# Editing an antibody Fv against arsenate reductase

The target is arsenate reductase from a Porticoccaceae bacterium: MTTIIYGINNCDSVQKAKRWLVENQIDFSFHDFRKDGLEHKLVLRWVGKIQWDLLLNRRGTTWRGIDQKIKNDIDGATIVNFLCDHPTVIKRPVLEHGDLLLVGFNEIDYMQLFK

The starting Fv, numbered sequentially along each chain: VH: EVQLQESGPSLVKPSQTLSLTCSVTGDSVSRRAWSWIRKFPGNKLEYMGYIRADGITYYHPSLKSRISITRDTSKNQHYLQLSSVTTEDTATYYCANLGLGYWGEGTLVTVSA VL: DIVLTQSPATLSVTPGDSVSLSCRASQSVDDFLHWYQQKSHESPRLLIKYASILESGIPSRFSGSGSGTDFTLSINSVETEDFGMYFCQQLGGRPLTFGGGTKLEIK

Predicted structure:
């Protein structure tokens, strides 16, 4: 069963997640949005695993800078393109472990997933 | 403060099984990964294996046929068993949490006829 | 296995000197590298975690730098209590591995 962390390398929450996995002897790979890109097929896989609105970081500067008309038009049909166009609105990190997806770093959620 | 303490025999005969206990205080054995390491004469450190919070074990390939790491969560302990020992297994044995860098005091085990 | 190569094997210095110890990994371990000091008859003491983070209670004359494959432990103005063995340990790959050590000794 594979474990993949997605995010941006110098983000504090991404570093906390990576260190937690290392401290708990869990093998993983890291996919950097900026270095490795963000393909439509990857985002499509994520939205098949969780409700897409859970992926949105509505508290960040990227979200605040997006036109309100664009935000109002986000739905299940547009979300994949929207996230690929604005990868920094995605909550970081995204952890993929088999068929399960966690968004953001929360130590209790990580402990429960790898219990 | 997390503290680790090894215990067990200091002398084991060849072909016997070495059994060591690590007692953990200040944290739960079931919440972290716990490792065994040994230091040979000449200061070479060798990683032996771990037991994860979920009970999954890993053993170094060179030891895989002889090693077992188990735990007892009710006693807050984890254990090392190394079977069919030879004089080459003479070392100081440590239990540790290598992610956090916490080590026990170590216990010298001599394998001698 | 990820091989950690420490150099020099032995470093002879006078108290007050500043020194640098090298640890090189055979493949990238990102910042997943710890530095330890081990004196005779003692267990390893964590000095630096994740390449550059000073462990609580460790004197500020110790510092760490590097990422990927090249790592350095620096001791500014060595004190007599600093003599002993120094090991690096990587947590970036399985199995976990240790460097061969650097002995810091009085000149």
């Amino acid at each position: 069963m594979t474990t993949i962390i997605y995010g941006i390398n110098n983000c504090d929450s991404v570093q906390k997640a990576k260190r937690w996995l290392v401290e708990n002897q869990i093998d993983f790979s890291f996919h950097d949005f900026r270095k490795d890109g963000l393909e439509h097929k990857l985002v499509l896989r994520w939205v098949g695993k969780i409700q897409w609105d859970l992926l949105l970081n509505r508290r960040g500067t990227t979200w605040r800078g997006i036109d309100q008309k664009i935000k109002n038009d986000i739905d299940g049909a547009t979300i994949v393109n929207f996230l690929c166009d604005h990868p920094t609105v995605i909550k970081r990190p995204v952890l993929e472990h088999g068929d399960l997806l966690l968004v953001g770093f929360n130590e209790i959620d990580y402990m429960q997933l790898f219990k | 403060e997390v503290q680790l303490q090894e215990s067990g025999p200091s002398l084991v005969k060849p072909s016997q099984t070495l059994s060591l206990t690590c007692s953990v205080t200040g944290d739960s054995v079931s919440r972290r990964a716990w490792s065994w390491i040994r230091k040979f004469p000449g200061n070479k450190l060798e990683y032996m294996g771990y037991i994860r919070a979920d009970g999954i074990t890993y053993y170094h390939p060179s030891l895989k046929s002889r090693i077992s790491i188990t735990r007892d969560t009710s006693k807050n302990q984890h254990y090392l068993q190394l079977s069919s020992v030879t004089t080459e297994d003479t070392a100081t044995y440590y239990c540790a949490n290598l992610g956090l860098g916490y080590w026990g005091e170590g216990t010298l085990v001599t394998v001698s006829a | 296995d990820i091989v950690l190569t420490q150099s020099p094997a032995t470093l002879s210095v006078t108290p007050g000197d500043s020194v640098s110890l090298s640890c090189r990994a055979s493949q990238s371990v990102d910042d997943f590298l710890h530095w330890y000091q081990q004196k005779s008859h003692e267990s390893p003491r964590l000095l630096i975690k994740y390449a550059s983070i000073l462990e609580s209670g460790i004197p500020s004359r110790f510092s760490g730098s590097g990422s990927g494959t090249d790592f350095t432990l620096s001791i500014n103005s060595v004190e007599t209590e600093d003599f002993g063995m120094y090991f690096c340990q990587q947590l970036g790959g399985r199995p976990l591995t240790f460097g061969g050590g650097t002995k810091l000794e009085i000149k």

All structures and binding changes here are computational predictions, not measurements.

## Light-chain D31S and Y50W

What happens when two neighbors of target R19 change together? Light-chain D31 forms a salt bridge with it, while light-chain Y50 lies against target R19 and E23 and hydrogen-bonds to the latter.

With D31S and Y50W, predicted affinity increases sharply, and this variant becomes the working design. The serine makes no lasting contact. The tryptophan loses the hydrogen bond but covers target V22 as well as R19 and E23, and light-chain D30 gains a salt bridge to target K18. A broader ring may suit this helical surface, though neither edit can be credited alone.

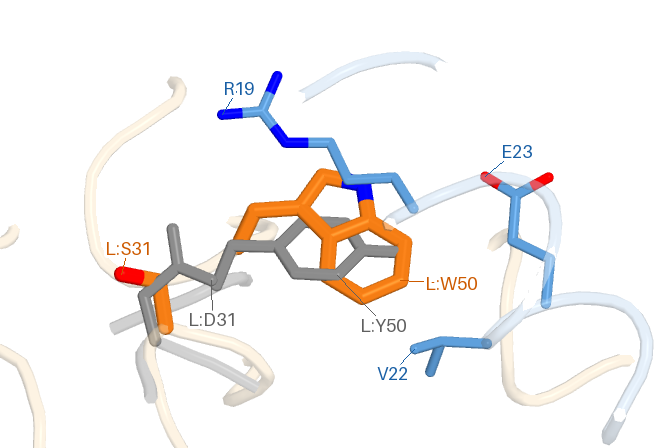
Light-chain Y50W and D31S near target R19, V22 and E23, with old side chains gray, new ones orange and target residues blue. Throughout, dashed lines are the polar contacts of just the one model drawn; the text counts only contacts that most of the models share.

## Heavy-chain Y50Q

Heavy-chain Y50 rests against target Q25. Does glutamine make a better partner?

The variant is predicted to bind much worse. Glutamine keeps the contact and adds a hydrogen bond to Q25, but heavy-chain R32 loses its salt bridge to target E107. In these surroundings, the new bond apparently cannot make up for the ring's bulk.

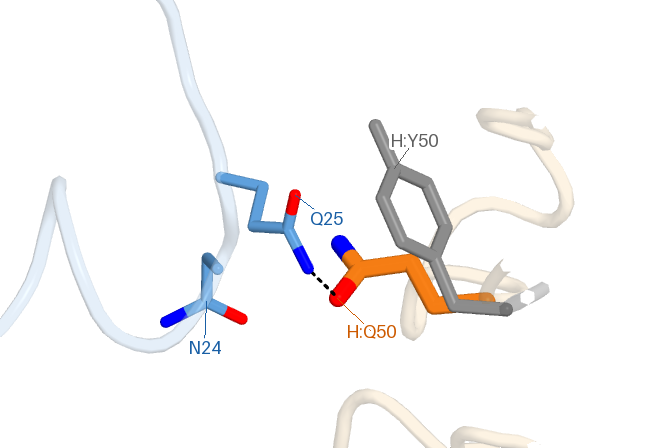
Heavy-chain Y50Q beside target N24 and Q25.

## Heavy-chain D54E and light-chain L96T

Do marginal contacts matter? D54E lengthens a heavy-chain acid that grazes target F114, and L96T shortens a light-chain residue that brushes target Q25.

The pair comes out far behind in the prediction. Glutamate still only grazes F114, threonine has no stable contact, and the bridge from heavy-chain R32 to target E107 disappears. The leucine may support neighboring side chains, but such faint contacts do not readily explain so large a drop.

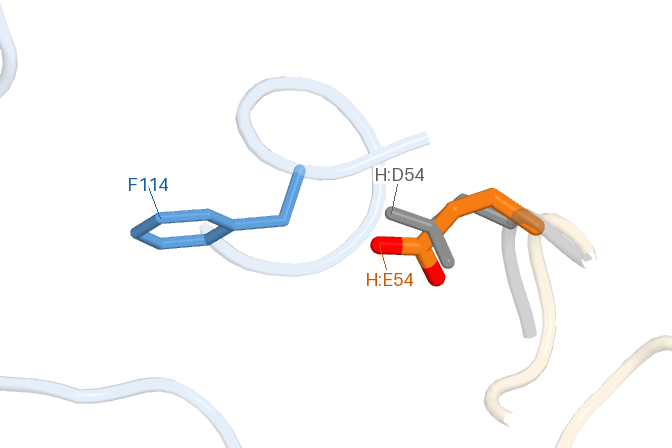
Heavy-chain D54E near target F114.

## Heavy-chain Y50R

Can a long, charged arginine take over from heavy-chain Y50 against target Q25?

Predicted affinity decreases, so tyrosine stays. Like glutamine, arginine both touches Q25 and hydrogen-bonds to it. This suggests that a snug fit here counts for more than an extra polar bond.

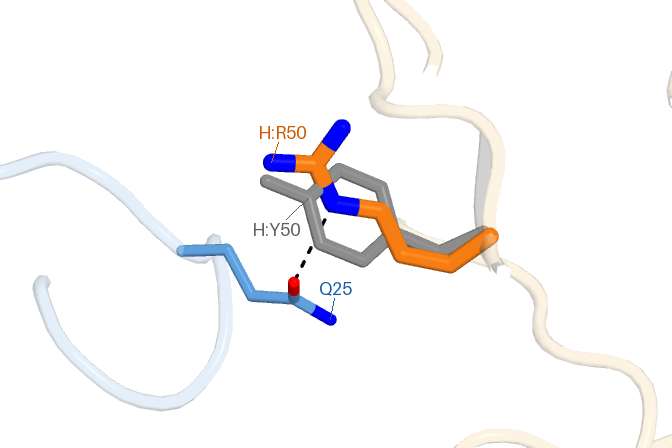
Heavy-chain Y50R beside target Q25.

## Light-chain F32N and R94K

Light-chain F32 sits on target K18 and V22, and light-chain R94 pairs with target D27. How do asparagine and lysine fare in their places?

Together they are expected to reduce affinity. Lysine preserves the salt bridge, but asparagine only skims V22, and light-chain D30 loses its bridge to K18. Lost aromatic packing seems the likelier cause, although the lysine could contribute.

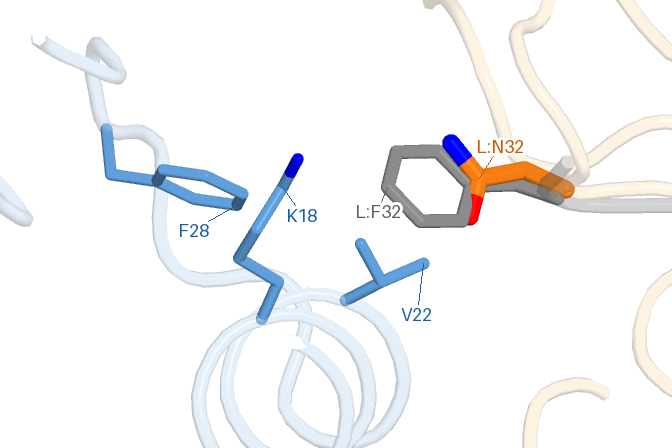
Light-chain F32N with target K18, V22 and F28.

## Heavy-chain L100R

Heavy-chain L100, in CDR-H3, makes only glancing contact with target E23. What does arginine do here?

It is predicted to bind better, and L100R joins the working design. The arginine forms a salt bridge with E23. The gain probably comes from giving that acid a complementary charge, which leucine cannot offer.

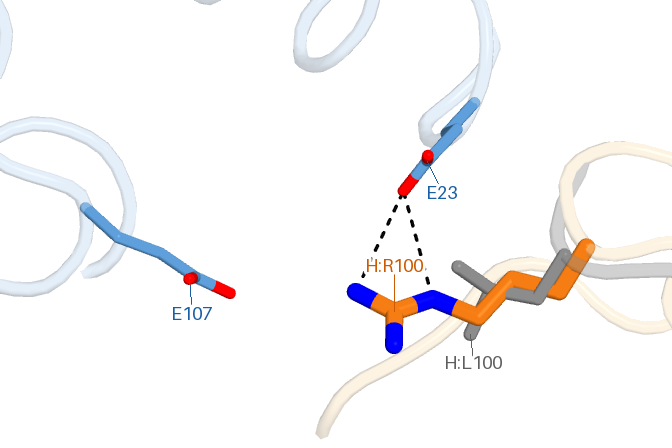
Heavy-chain L100R with target E23 and E107.

## Heavy-chain R52H and light-chain I53Q

Heavy-chain R52 lies along target Q25 and hydrogen-bonds to its backbone, while light-chain I53 just reaches target R19. What if they become histidine and glutamine?

Predicted affinity decreases steeply, and the antibody can no longer be placed reliably on the target. Histidine may be too short to reach the backbone, but there are no trustworthy contacts to check this against.

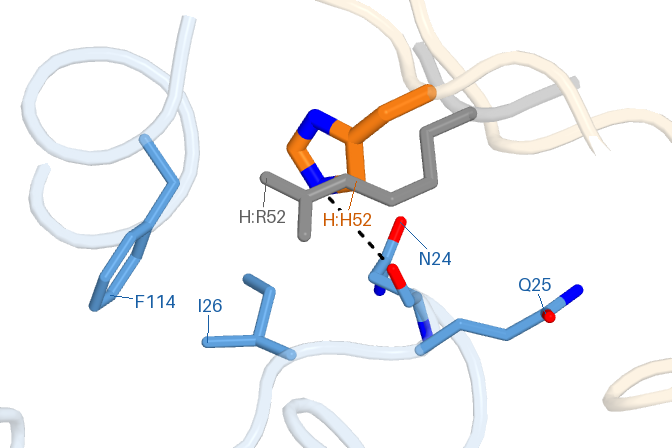
Heavy-chain R52H with target N24, Q25, I26 and F114.

## Heavy-chain R100F

Could an aromatic ring replace the salt bridge between heavy-chain R100 and target E23?

R100F is expected to reduce affinity greatly. Phenylalanine finds no steady partner, and other contacts shift. Heavy-chain L98 settles against target N24 and Q25, while heavy-chain R32 loses its bridge to target E107, and heavy-chain A33 and R52 lose their packing on N24 and Q25, respectively. With leucine and phenylalanine both trailing arginine, this position appears to favor positive charge over hydrophobic bulk.

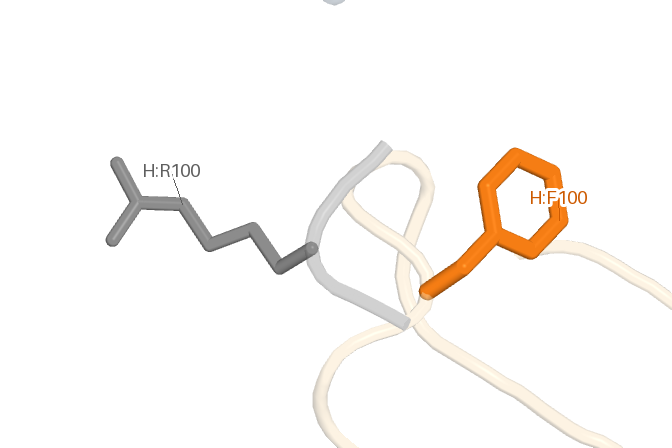
Heavy-chain R100F, with the old binder overlaid on the new pose and no target residue close enough to draw.

## Light-chain W50I and R94K

Light-chain W50 spans target R19, V22 and E23, and light-chain R94 bridges to target D27. Can isoleucine and lysine do those jobs?

This variant falls far behind in the prediction, with no dependable binding arrangement. Isoleucine plausibly covers too little of the helix, though its effect cannot be separated from that of R94K.

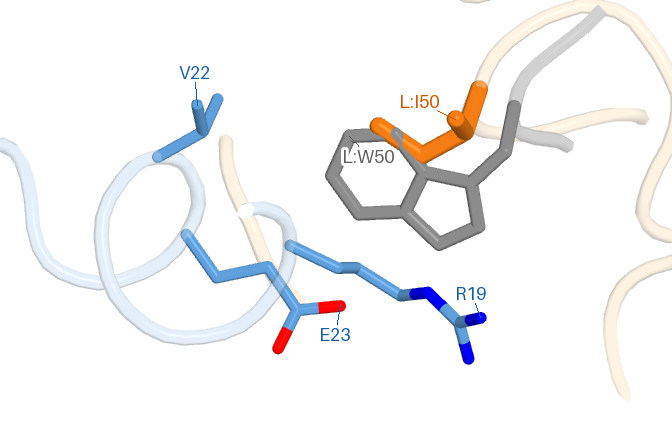
Light-chain W50I with target R19, V22 and E23.

## Light-chain F32D and L96S

In the working design, light-chain F32 contacts target K18, V22 and F28, while light-chain L96 lightly touches target Q25. What comes of swapping in aspartate and serine?

The result is predicted to bind much worse. Aspartate forms no bridge to K18 and hardly reaches V22, serine makes no consistent contact, and light-chain D30 again loses its bridge to K18. The resemblance to F32N suggests that this patch needs a large nonpolar face, although both variants carry a second edit.

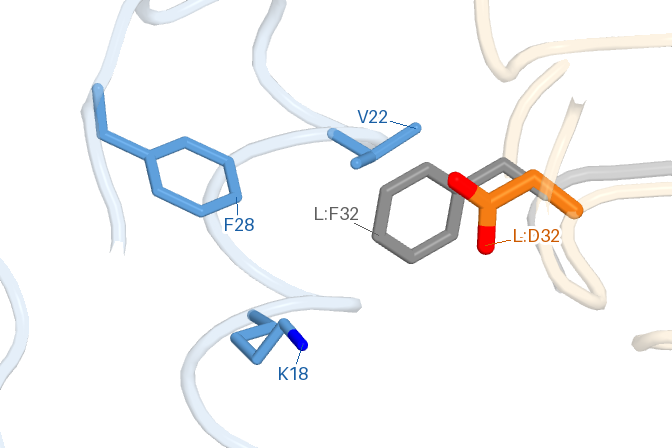
Light-chain F32D with target K18, V22 and F28.

## Heavy-chain R31S and R52D

How does the interface respond when two arginines become serine and aspartate? Heavy-chain R31 skims target N24 and M111, and heavy-chain R52 holds the backbone of target Q25.

Predicted affinity decreases sharply, and the model leaves the antibody's placement uncertain. Aspartate cannot donate a hydrogen bond as arginine does, which is one possible cause. The large shift in charge is another.

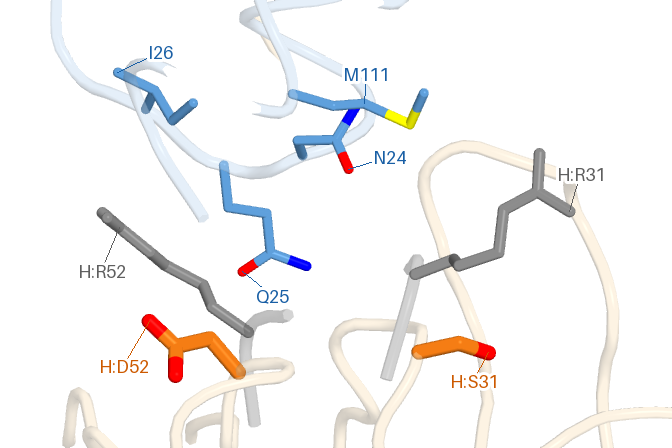
Heavy-chain R52D and R31S with target N24, Q25, I26 and M111.

## Heavy-chain R31P

Is proline an option for heavy-chain R31, on the fringe of target N24 and M111?

The variant comes out behind in the prediction. Proline keeps both faint contacts, while heavy-chain R32 gains a bridge to target E23 and heavy-chain L98 meets target Q25. These gains do not explain the result; proline may constrain the loop unfavorably.

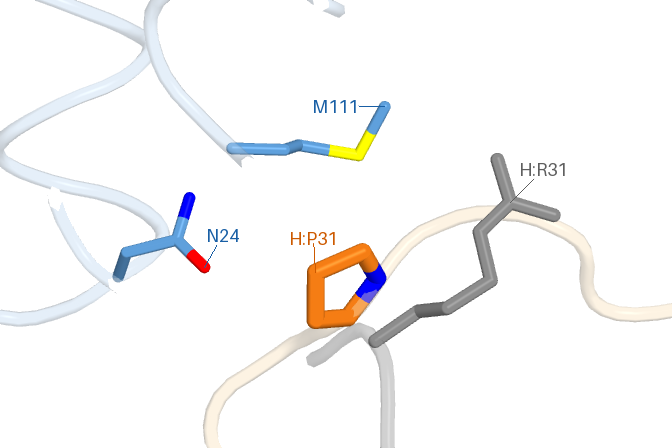
Heavy-chain R31P near target N24 and M111.

## Light-chain L91Y

Light-chain L91 nestles against target V22. What does the larger tyrosine bring?

L91Y is expected to reduce affinity substantially. Tyrosine still contacts V22, but heavy-chain R32 loses its bridge to target E107. The extra bulk may nudge the partners out of alignment, though the local contact gives no clear reason.

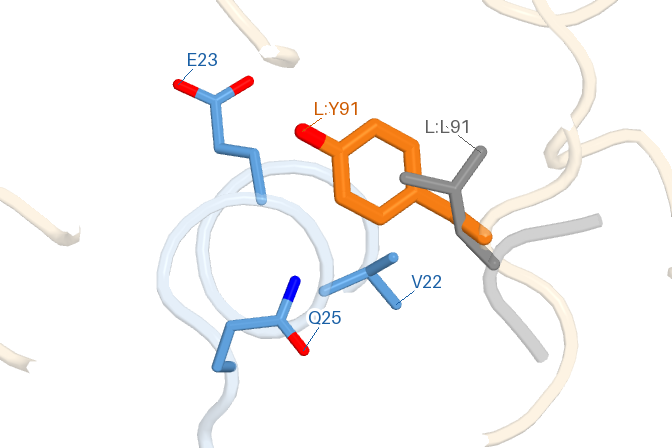
Light-chain L91Y with target V22, E23 and Q25.

## Heavy-chain A33V and Y50Q

Heavy-chain A33 touches target N24, and heavy-chain Y50 leans on target Q25. How does Y50Q behave when A33V comes with it?

Predicted affinity increases, and both edits enter the working design. Valine reaches both N24 and Q25, glutamine touches and hydrogen-bonds to Q25, and light-chain R94 adds its own hydrogen bond to Q25. The bridge from heavy-chain R32 to target E107 is lost here too, so it seems dispensable.

Valine may restore packing that leaves with the tyrosine ring. However, it is never tested alone, and heavy-chain L100R has also been added since the earlier Y50Q variant.

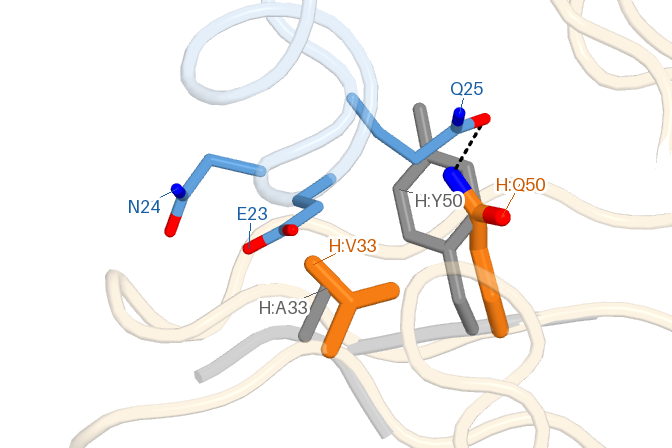
Heavy-chain A33V and Y50Q with target E23, N24 and Q25.

## Heavy-chain R31K and R52G

Heavy-chain R31 now brushes only target N24, while heavy-chain R52 still grips target Q25 and its backbone. What follows from changing them to lysine and glycine?

The variant is predicted to bind far worse. Lysine keeps the light touch on N24, but glycine has no stable contact. Light-chain F32 also parts from target F28, light-chain L91 from target V22, and light-chain R94 from Q25. Heavy-chain R52 may therefore steady the whole interface, though it is only ever changed alongside another residue.

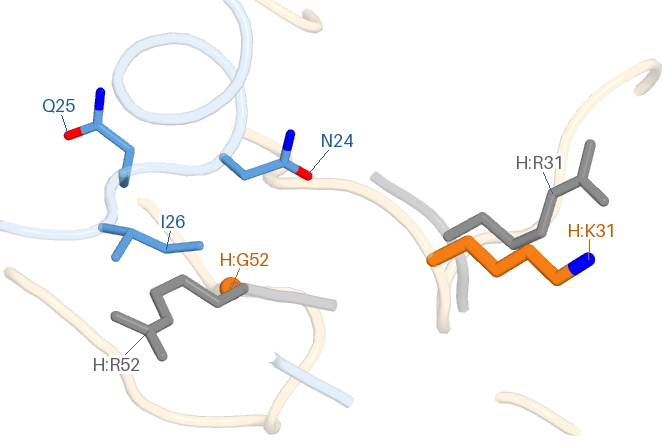
Heavy-chain R52G and R31K with target N24, Q25 and I26.

## The final design

The best design carries light-chain D31S and Y50W with heavy-chain A33V, Y50Q and L100R. Its interface is confidently modelled, and it is predicted to bind far better than the starting Fv.

Its sequence: VH: EVQLQESGPSLVKPSQTLSLTCSVTGDSVSRRVWSWIRKFPGNKLEYMGQIRADGITYYHPSLKSRISITRDTSKNQHYLQLSSVTTEDTATYYCANLGRGYWGEGTLVTVSA VL: DIVLTQSPATLSVTPGDSVSLSCRASQSVDSFLHWYQQKSHESPRLLIKWASILESGIPSRFSGSGSGTDFTLSINSVETEDFGMYFCQQLGGRPLTFGGGTKLEIK

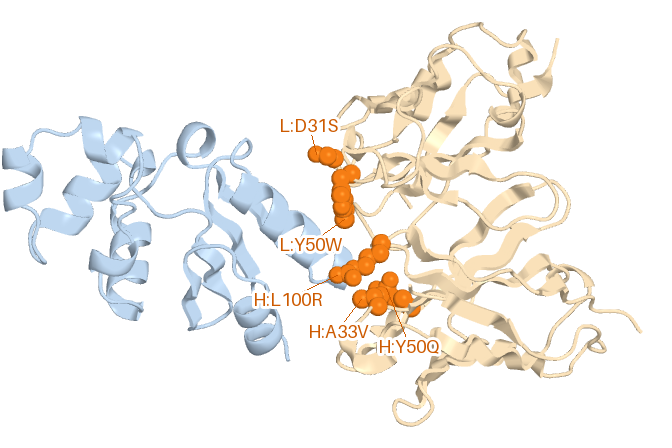
The final complex, with the target pale blue, the binder pale orange and side chains that differ from the start as orange spheres.

## What this target wants from a binder

On the target helix around V22, the predictions favor broad nonpolar side chains: tryptophan at light-chain 50, phenylalanine at light-chain 32 and leucine at light-chain 91. Complementary charges surround that patch, pairing light-chain D30 with target K18, heavy-chain R100 with target E23, and light-chain R94 with target D27.

At Q25 in the adjoining target loop, they favor hydrogen bonds backed by close packing. Heavy-chain R52 holds the backbone, heavy-chain Q50 and light-chain R94 add hydrogen bonds, and heavy-chain V33 fills in alongside.

The predictions argue against small polar residues at light-chain 32 or 96, isoleucine at light-chain 50 and shorter replacements for heavy-chain R52, although all that evidence comes from paired edits. Single edits disfavor tyrosine at light-chain 91, proline at heavy-chain 31 and hydrophobic residues at heavy-chain 100. Trading the ring at heavy-chain 50 for a hydrogen bond is favored only in the variant that also has heavy-chain V33, so those positions are best considered together.